# Shaping a minibinder against a Flavobacterium mobilization protein

The target is a mobilization protein, or possibly one domain of it, from an unclassified Flavobacterium. Its site is a mostly helical surface where aromatic and aliphatic side chains lie among charged ones.

Target sequence: MSKYDFESTNAMLDSLKKSFDSFLKEDVAVNSFDKITETDFGKEVARIFNQHSDNHNAINLDFQYKKIVHIANDIQHLKLANDATLPDWLEEELEAVFKKTKGLLTILKEELN

Starting binder, 78 residues: MTKEEFREKLREVVEENVEERLEEEGGDLLKIKRLLEDETMDEYWLKYPKDEEGKIVITSDEAFEIFEEVADEILKNL

Here is the predicted structure of the unmutated complex.
Amino acid sequence: MSKYDFESTNAMLDSLKKSFDSFLKEDVAVNSFDKITETDFGKEVARIFNQHSDNHNAINLDFQYKKIVHIANDIQHLKLANDATLPDWLEEELEAVFKKTKGLLTILKEELN
Amino acid sequence: MTKEEFREKLREVVEENVEERLEEEGGDLLKIKRLLEDETMDEYWLKYPKDEEGKIVITSDEAFEIFEEVADEILKNL
């Protein structure tokens, strides 16, 4: 029996991506920042990392999640400064971080199960 | 490595690279900060500050906080 349900964890990551996509498009007055920084995915990442803090891939998973949160913070600051246009390089970075995060889940599924 | 040693090493790396990034990116300070973060955090923090069991000795939260302080100080003085 698996200690971790990585299929569910991947679904949580997909849900986070959808929430982030909505956050990118909404006006600052709606402010869903808390929804993308207080997530089920984040809780599961913390659980995996706390149990495997010596595992390089678990360390990196925690790091990539923290990058997602920091990118959200950068976007919030741009929205508050009335910068209506998000730079293309920021969206490219976000896509790369989500892709790497998904790859780490695949690796950890094989390592921890 | 201590937090102070990590902070000073991070400062050295950021200082060595900031002018080249400024020239390349035309003063886009947010982009420069993100590029400096990638150079220092993805490549330096992930690889180096670990004990002999492979556990990190400076947490990701601590490392991001230190990077923000160092980078903001350096970029503010440009």

All structures and effects on binding here are a model's plausible guesses, not measurements. Every swap is in the binder, and each design is compared with the reference, the best design so far.

## Helix 2 and its surroundings

Design 1 is p.Arg34Tyr/p.Glu37Met. In helix 2, Arg34 forms a salt bridge with target Asp74 and rests on Trp89, while Glu37 grazes target Lys67. True or false: these swaps weaken binding.

Prediction: False, binding strengthens, and this becomes the reference. Tyr34 hydrogen-bonds to target His70 and Asp74 and packs against Ile71, Trp89 and Leu90. Met37 lies against target Lys67 and His70. Both probably cover more nonpolar surface, though their contributions cannot be separated.

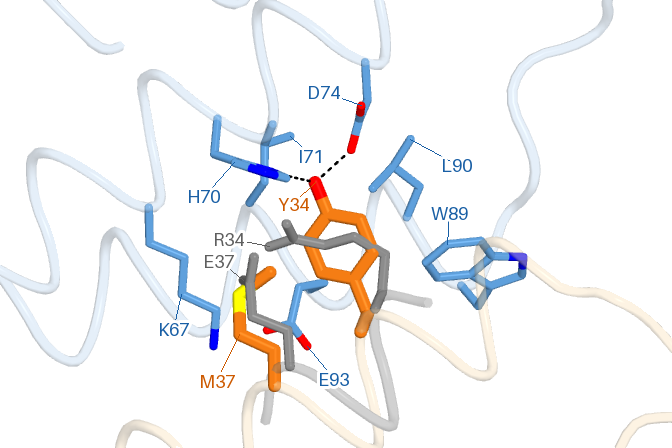
Close-up of p.Arg34Tyr/p.Glu37Met, with old side chains gray, new ones orange and target residues, including Lys67, His70, Asp74 and Trp89, blue. Dashes in these pictures mark polar contacts in a single prediction; a bond that most other predictions lack is treated as absent in the text.

Design 2 is p.Asp38Asn/p.Trp45Tyr. Asp38 pairs with target Lys67 but sits near the like-charged Glu93; Trp45 touches target Ile59. Does this variant outperform the reference?

Prediction: Yes, it binds better and takes over as the reference. Asn38 hydrogen-bonds to both target Lys67 and Glu93, and Tyr45 meets target Phe63. The neutral amide plausibly relieves repulsion, although either swap may contribute.

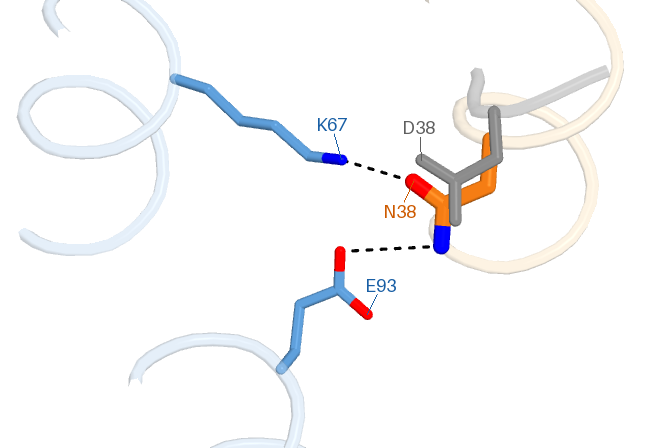
The p.Asp38Asn swap with target Lys67 and Glu93.

Design 3 is p.Asp42Ser/p.Phe64Asp. Asp42 touches target Phe63 and pairs with Lys67. Phe64, in helix 3, contacts target Phe63, Lys66, Lys67 and His70. True or false: binding changes very little.

Prediction: True, and the reference stays. Ser42 loses the salt bridge, while Asp64 still reaches target Lys66 and hydrogen-bonds to His70. The new polar contact may offset some of the losses.

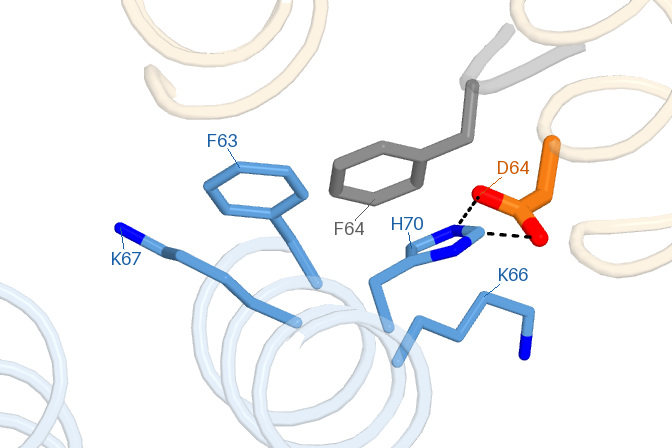
The p.Phe64Asp swap with target Phe63, Lys66, Lys67 and His70.

Design 4 is p.Tyr34Phe/p.Asn38Leu. Tyr34 hydrogen-bonds to target Asp74, and Asn38 to target Lys67 and Glu93. Does the pair compromise binding?

Prediction: No, binding is about the same, so the reference is unchanged. Phe34 adds contacts with target Ile75 and Leu78, and Leu38 settles against target Ile71, Trp89 and Glu93. Extra packing seems to replace the hydrogen bonds.

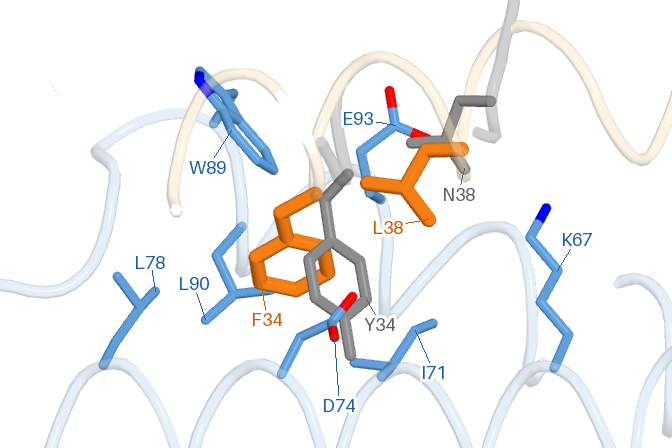
The p.Tyr34Phe/p.Asn38Leu swaps with target Ile71, Asp74, Trp89 and Glu93, the old binder overlaid on the new pose.

Design 5 is p.Lys31Val. Lys31, early in helix 2, lies against target Trp89. Does binding go up, go down or stay flat?

Prediction: Down, steeply, and the swap is dropped. Val31 still touches target Trp89, so the contacts do not explain this. A short, branched side chain may cover the ring less well or suit the helix poorly.

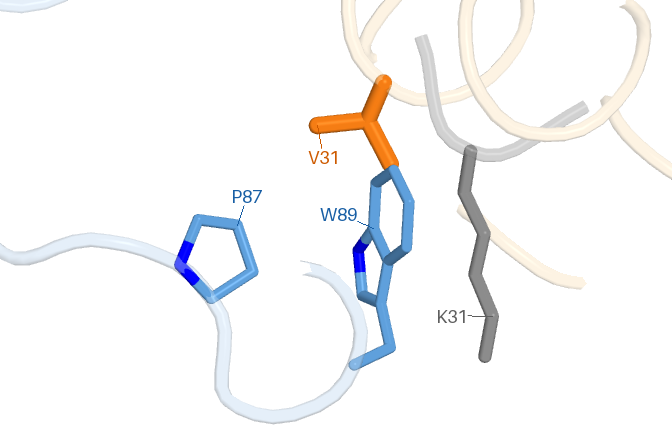
The p.Lys31Val swap with target Pro87 and Trp89.

Design 6 is p.Asn38His. Asn38 bridges target Lys67 and Glu93. Does the swap reduce affinity?

Prediction: No, affinity is much the same, and Asn38 stays. His38 keeps a hydrogen bond to target Glu93 only, suggesting that the bond to Lys67 is dispensable.

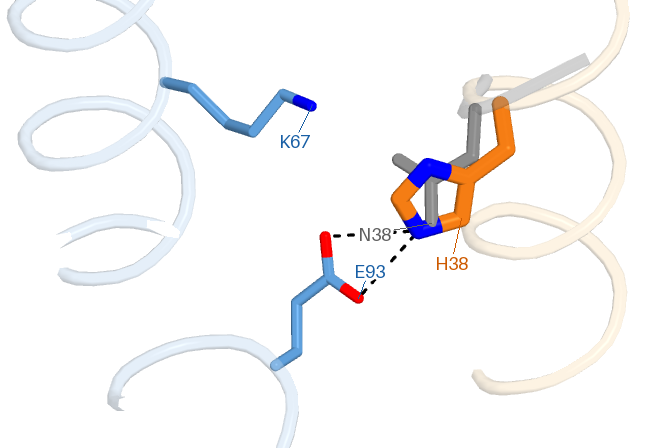
The p.Asn38His swap with target Lys67 and Glu93.

## The start of helix 3

Design 7 is p.Ser60Gly/p.Phe64Leu. Ser60 hydrogen-bonds to target Asp62 and Lys66, and Phe64 lies across target Phe63, Lys66, Lys67 and His70. True or false: the result is a weaker binder.

Prediction: False, it is stronger and becomes the reference. Gly60 only brushes the target, while Leu64 retains target Phe63, Lys66 and His70. Elsewhere, binder Asp28 hydrogen-bonds to target Trp89, and binder Asn38 to the backbone of target Glu93. The smaller pair may let the binder seat better.

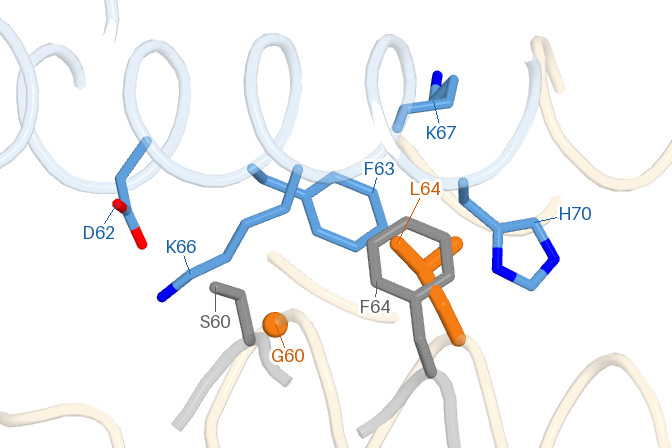
The p.Ser60Gly/p.Phe64Leu swaps with target Asp62, Phe63, Lys66 and His70.

Design 8 is p.Asp42Ser/p.Leu64Ala. Asp42 now hydrogen-bonds to target Gln64 and pairs with Lys67 and Lys100; Leu64 touches target Phe63, Lys66 and His70. Does this variant bind better than the reference?

Prediction: No, it binds far worse and is set aside. Ser42 just skims target Phe63, Ala64 has no stable contact, and the binder shifts position. Shortening both side chains probably removes support on both helices.

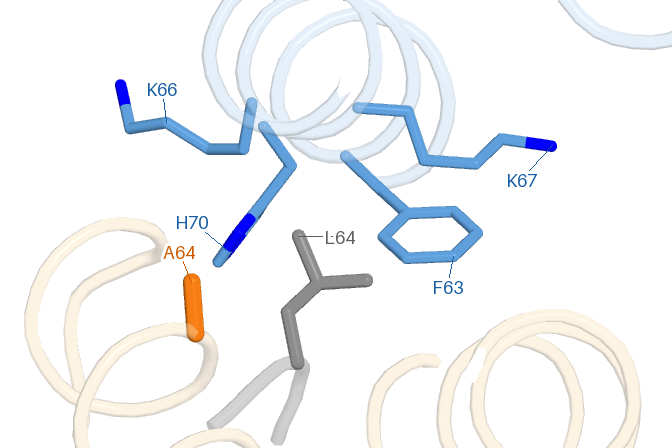
The p.Leu64Ala swap with target Phe63, Lys66, Lys67 and His70.

## Around the loop between helices 2 and 3

Design 9 is p.Tyr48Asn. Tyr48 sits in the loop, without lasting target contact. True or false: binding hardly changes.

Prediction: False, binding improves, and this is the new reference. Asn48 makes no lasting contact either, but binder Ile56 now reaches target Phe49. Direct contacts offer no explanation; the loop may adopt a more suitable shape.

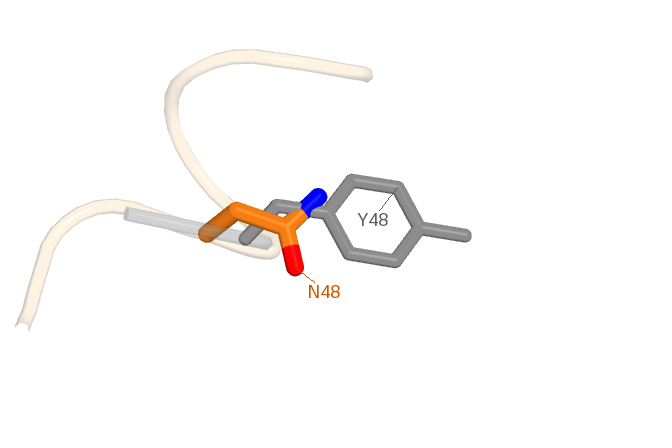
The p.Tyr48Asn swap, with no target residue close enough to draw.

Design 10 is p.Tyr45Glu/p.Ile56Thr. Tyr45, late in helix 2, covers target Ile59 and Phe63, and loop residue Ile56 touches target Phe49 and Ile59. Is binding compromised?

Prediction: Yes, severely, and neither swap is kept. Glu45 only grazes target His56, and Thr56 scarcely reaches target Phe49 and Ser53. The polar replacements probably leave this hydrophobic patch uncovered, though the blame cannot be divided.

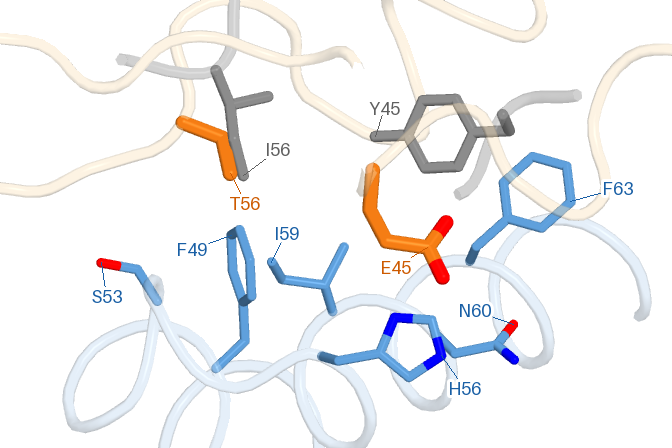
The p.Tyr45Glu/p.Ile56Thr swaps with target Phe49, His56, Ile59 and Phe63.

Design 11 is p.Asn38Asp/p.Pro49Leu. Asn38 hydrogen-bonds to target Lys67 and Glu93, while Pro49, in the loop, has no regular target partner. Is the effect on binding up, down or flat?

Prediction: Down by a wide margin, so the reference stands. Leu49 reaches target Ile59, and Asp38 pairs with target Lys67 but lies near Glu93. Charge repulsion is a likely cost, and losing proline may also loosen the loop.

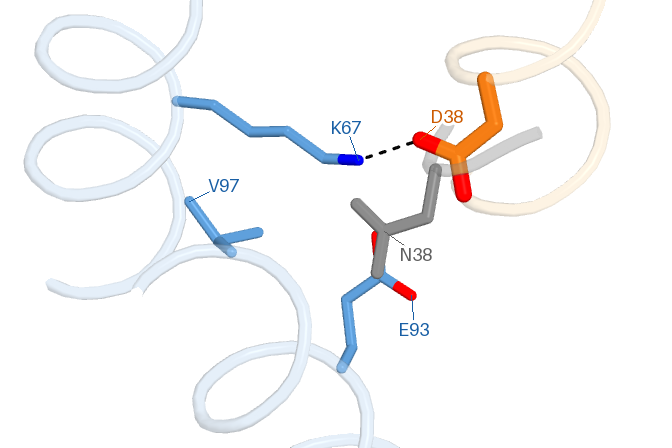
The p.Asn38Asp swap with target Lys67, Glu93 and Val97.

## Across helices 2 and 3

Design 12 is p.Gly60Val/p.Asp61His. Gly60 lightly touches target Phe63 and Lys66, and Asp61 rests against the same lysine. Do these swaps lower affinity?

Prediction: Yes, greatly, and they are discarded. Val60 packs against target Phe63 and Lys66, but His61 nearly loses Lys66, and binder Leu64 leaves target His70. Added bulk may displace helix 3, or removing an acid beside the lysine may be costly.

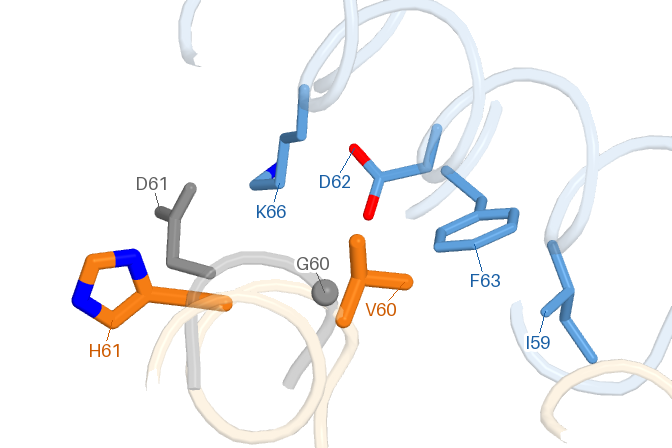
The p.Gly60Val/p.Asp61His swaps with target Asp62, Phe63 and Lys66.

Design 13 is p.Leu30Gln/p.Gly60Phe. Leu30 leans on target Trp89, and Gly60 brushes target Phe63 and Lys66. True or false: this design binds more weakly.

Prediction: True, far more weakly, and the reference holds. Gln30 still meets target Trp89, and Phe60 contacts target Phe63, Lys66 and Lys67, yet binder Tyr34, Met37 and Asn38 each lose a contact. The ring may wedge helix 2 out of place, or glutamine may suit tryptophan less well.

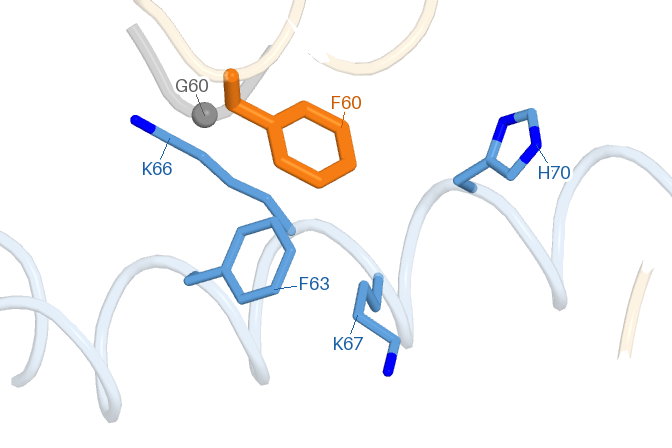
The p.Gly60Phe swap with target Phe63, Lys66, Lys67 and His70.

Design 14 is p.Glu39Asp/p.Ile74Val. Neither Glu39 in helix 2 nor Ile74 in helix 3 consistently touches the target. Does this variant beat the reference?

Prediction: No, they bind alike, and the reference remains. The new residues also stay clear of the target, as seems reasonable for conservative swaps outside the interface.

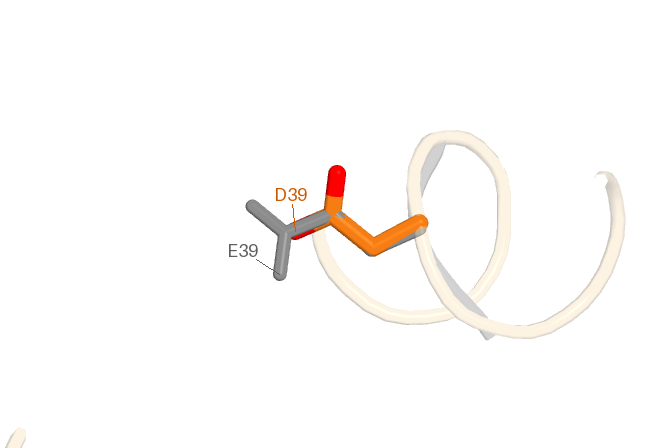
The p.Glu39Asp swap, with no target residue near enough to show.

Design 15 is p.Asn38Asp/p.Gly60Ser. Asn38 links target Lys67 and Glu93, and Gly60 skims target Phe63 and Lys66. True or false: binding stays close to that of the reference.

Prediction: False, it deteriorates sharply, and the pair is dropped. Ser60 hydrogen-bonds to target Asp62 and Lys66. Asp38 pairs with target Lys67 beside Glu93, while binder Asp42 loses its bonds to target Gln64 and Lys67. The two binder acids may compete for one lysine.

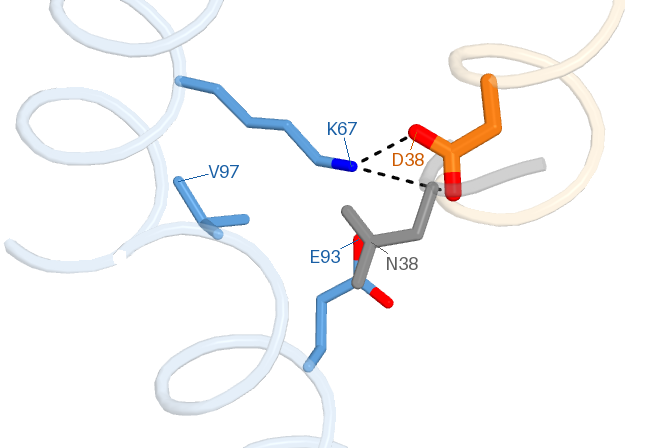
The p.Asn38Asp swap beside target Lys67, Glu93 and Val97.

Design 16 is p.Leu64Ala alone. Leu64 packs against target Phe63, Lys66 and His70. Does the swap harm binding?

Prediction: Yes, badly, so Leu64 stays. Ala64 retains only a faint contact with target Phe63, and this swap alone could account for design 8. Phenylalanine, leucine and even aspartate all reach target Lys66 and His70, so reach may matter more than hydrophobicity.

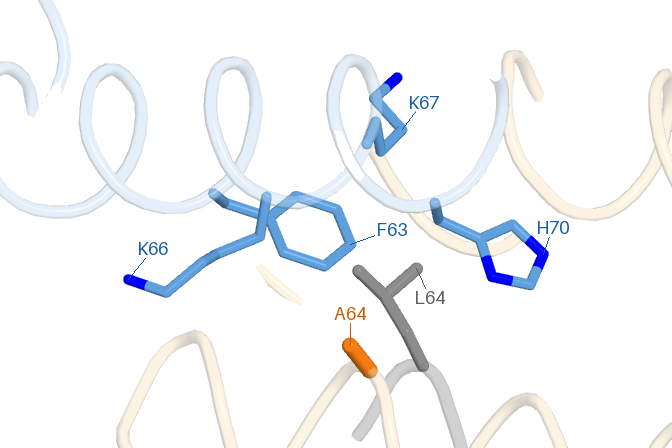
The p.Leu64Ala swap beside target Phe63, Lys66, Lys67 and His70.

Design 17 is p.Asn38Asp alone. Asn38 hydrogen-bonds to target Lys67 and to both the side chain and backbone of Glu93. Does binding go up, go down or stay flat?

Prediction: Down, and Asn38 is retained. Asp38 gains a salt bridge to target Lys67 but faces Glu93, and binder Asp42 again loses its bridge. Negative charge is the likely problem, since histidine and leucine are tolerated. The drop is smaller than in designs 11 and 15, suggesting that Leu49 and Ser60 add costs of their own.

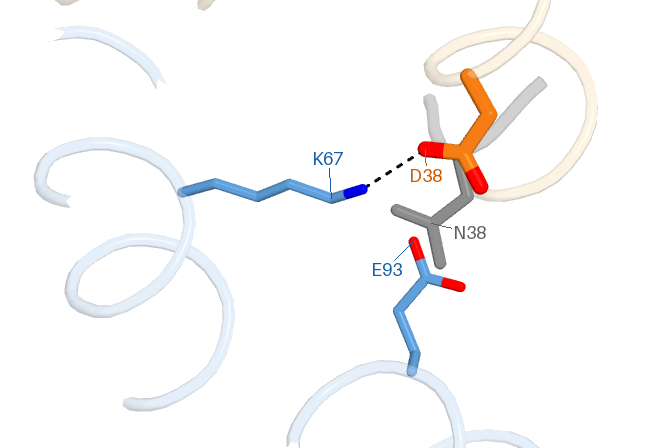
The p.Asn38Asp swap with target Lys67 and Glu93, the old binder overlaid on the new pose.

## What the target wants

The best overall is design 9, which carries p.Arg34Tyr/p.Glu37Met/p.Asp38Asn/p.Trp45Tyr/p.Tyr48Asn/p.Ser60Gly/p.Phe64Leu. It is predicted to bind far better than the starting binder, with a confidently modelled interface.

Final sequence: MTKEEFREKLREVVEENVEERLEEEGGDLLKIKYLLMNETMDEYYLKNPKDEEGKIVITGDEALEIFEEVADEILKNL

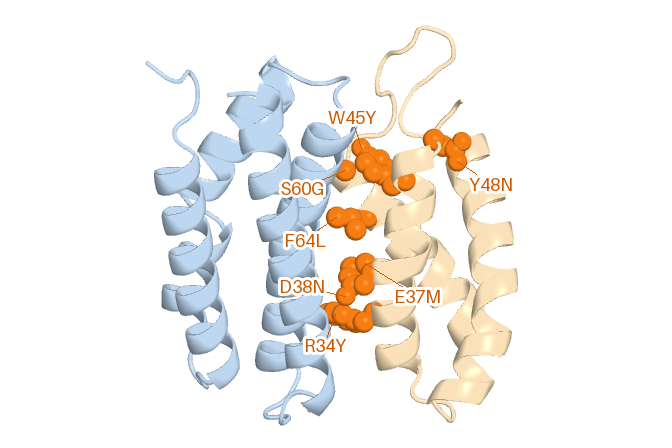
The final complex, with the target pale blue, the binder pale orange and side chains that differ from the start shown as orange spheres.

Along binder helix 2, the predictions favor Leu30 and Lys31 against target Trp89, an aromatic ring at 34 among target Ile71, Trp89 and Leu90, and Met37 against target Lys67 and Ile71. Position 38 does best without negative charge beside target Glu93. An acid fits at 42, near target Lys67 and Lys100, though it is not shown to be essential.

Further along, they favor binder Tyr45 and Ile56 covering target Phe49, Ile59 and Phe63, with asparagine preferred to tyrosine at loop position 48. In helix 3, they favor glycine at 60, Asp61 beside target Lys66, and a side chain at 64, such as leucine, long enough to reach target Lys66 and His70.

The clearest things to avoid are valine at 31, aspartate at 38 and alanine at 64. Bulk at 60, polar replacements at 45 and 56, and leucine at 49 also look unfavorable, though that evidence comes only from paired swaps.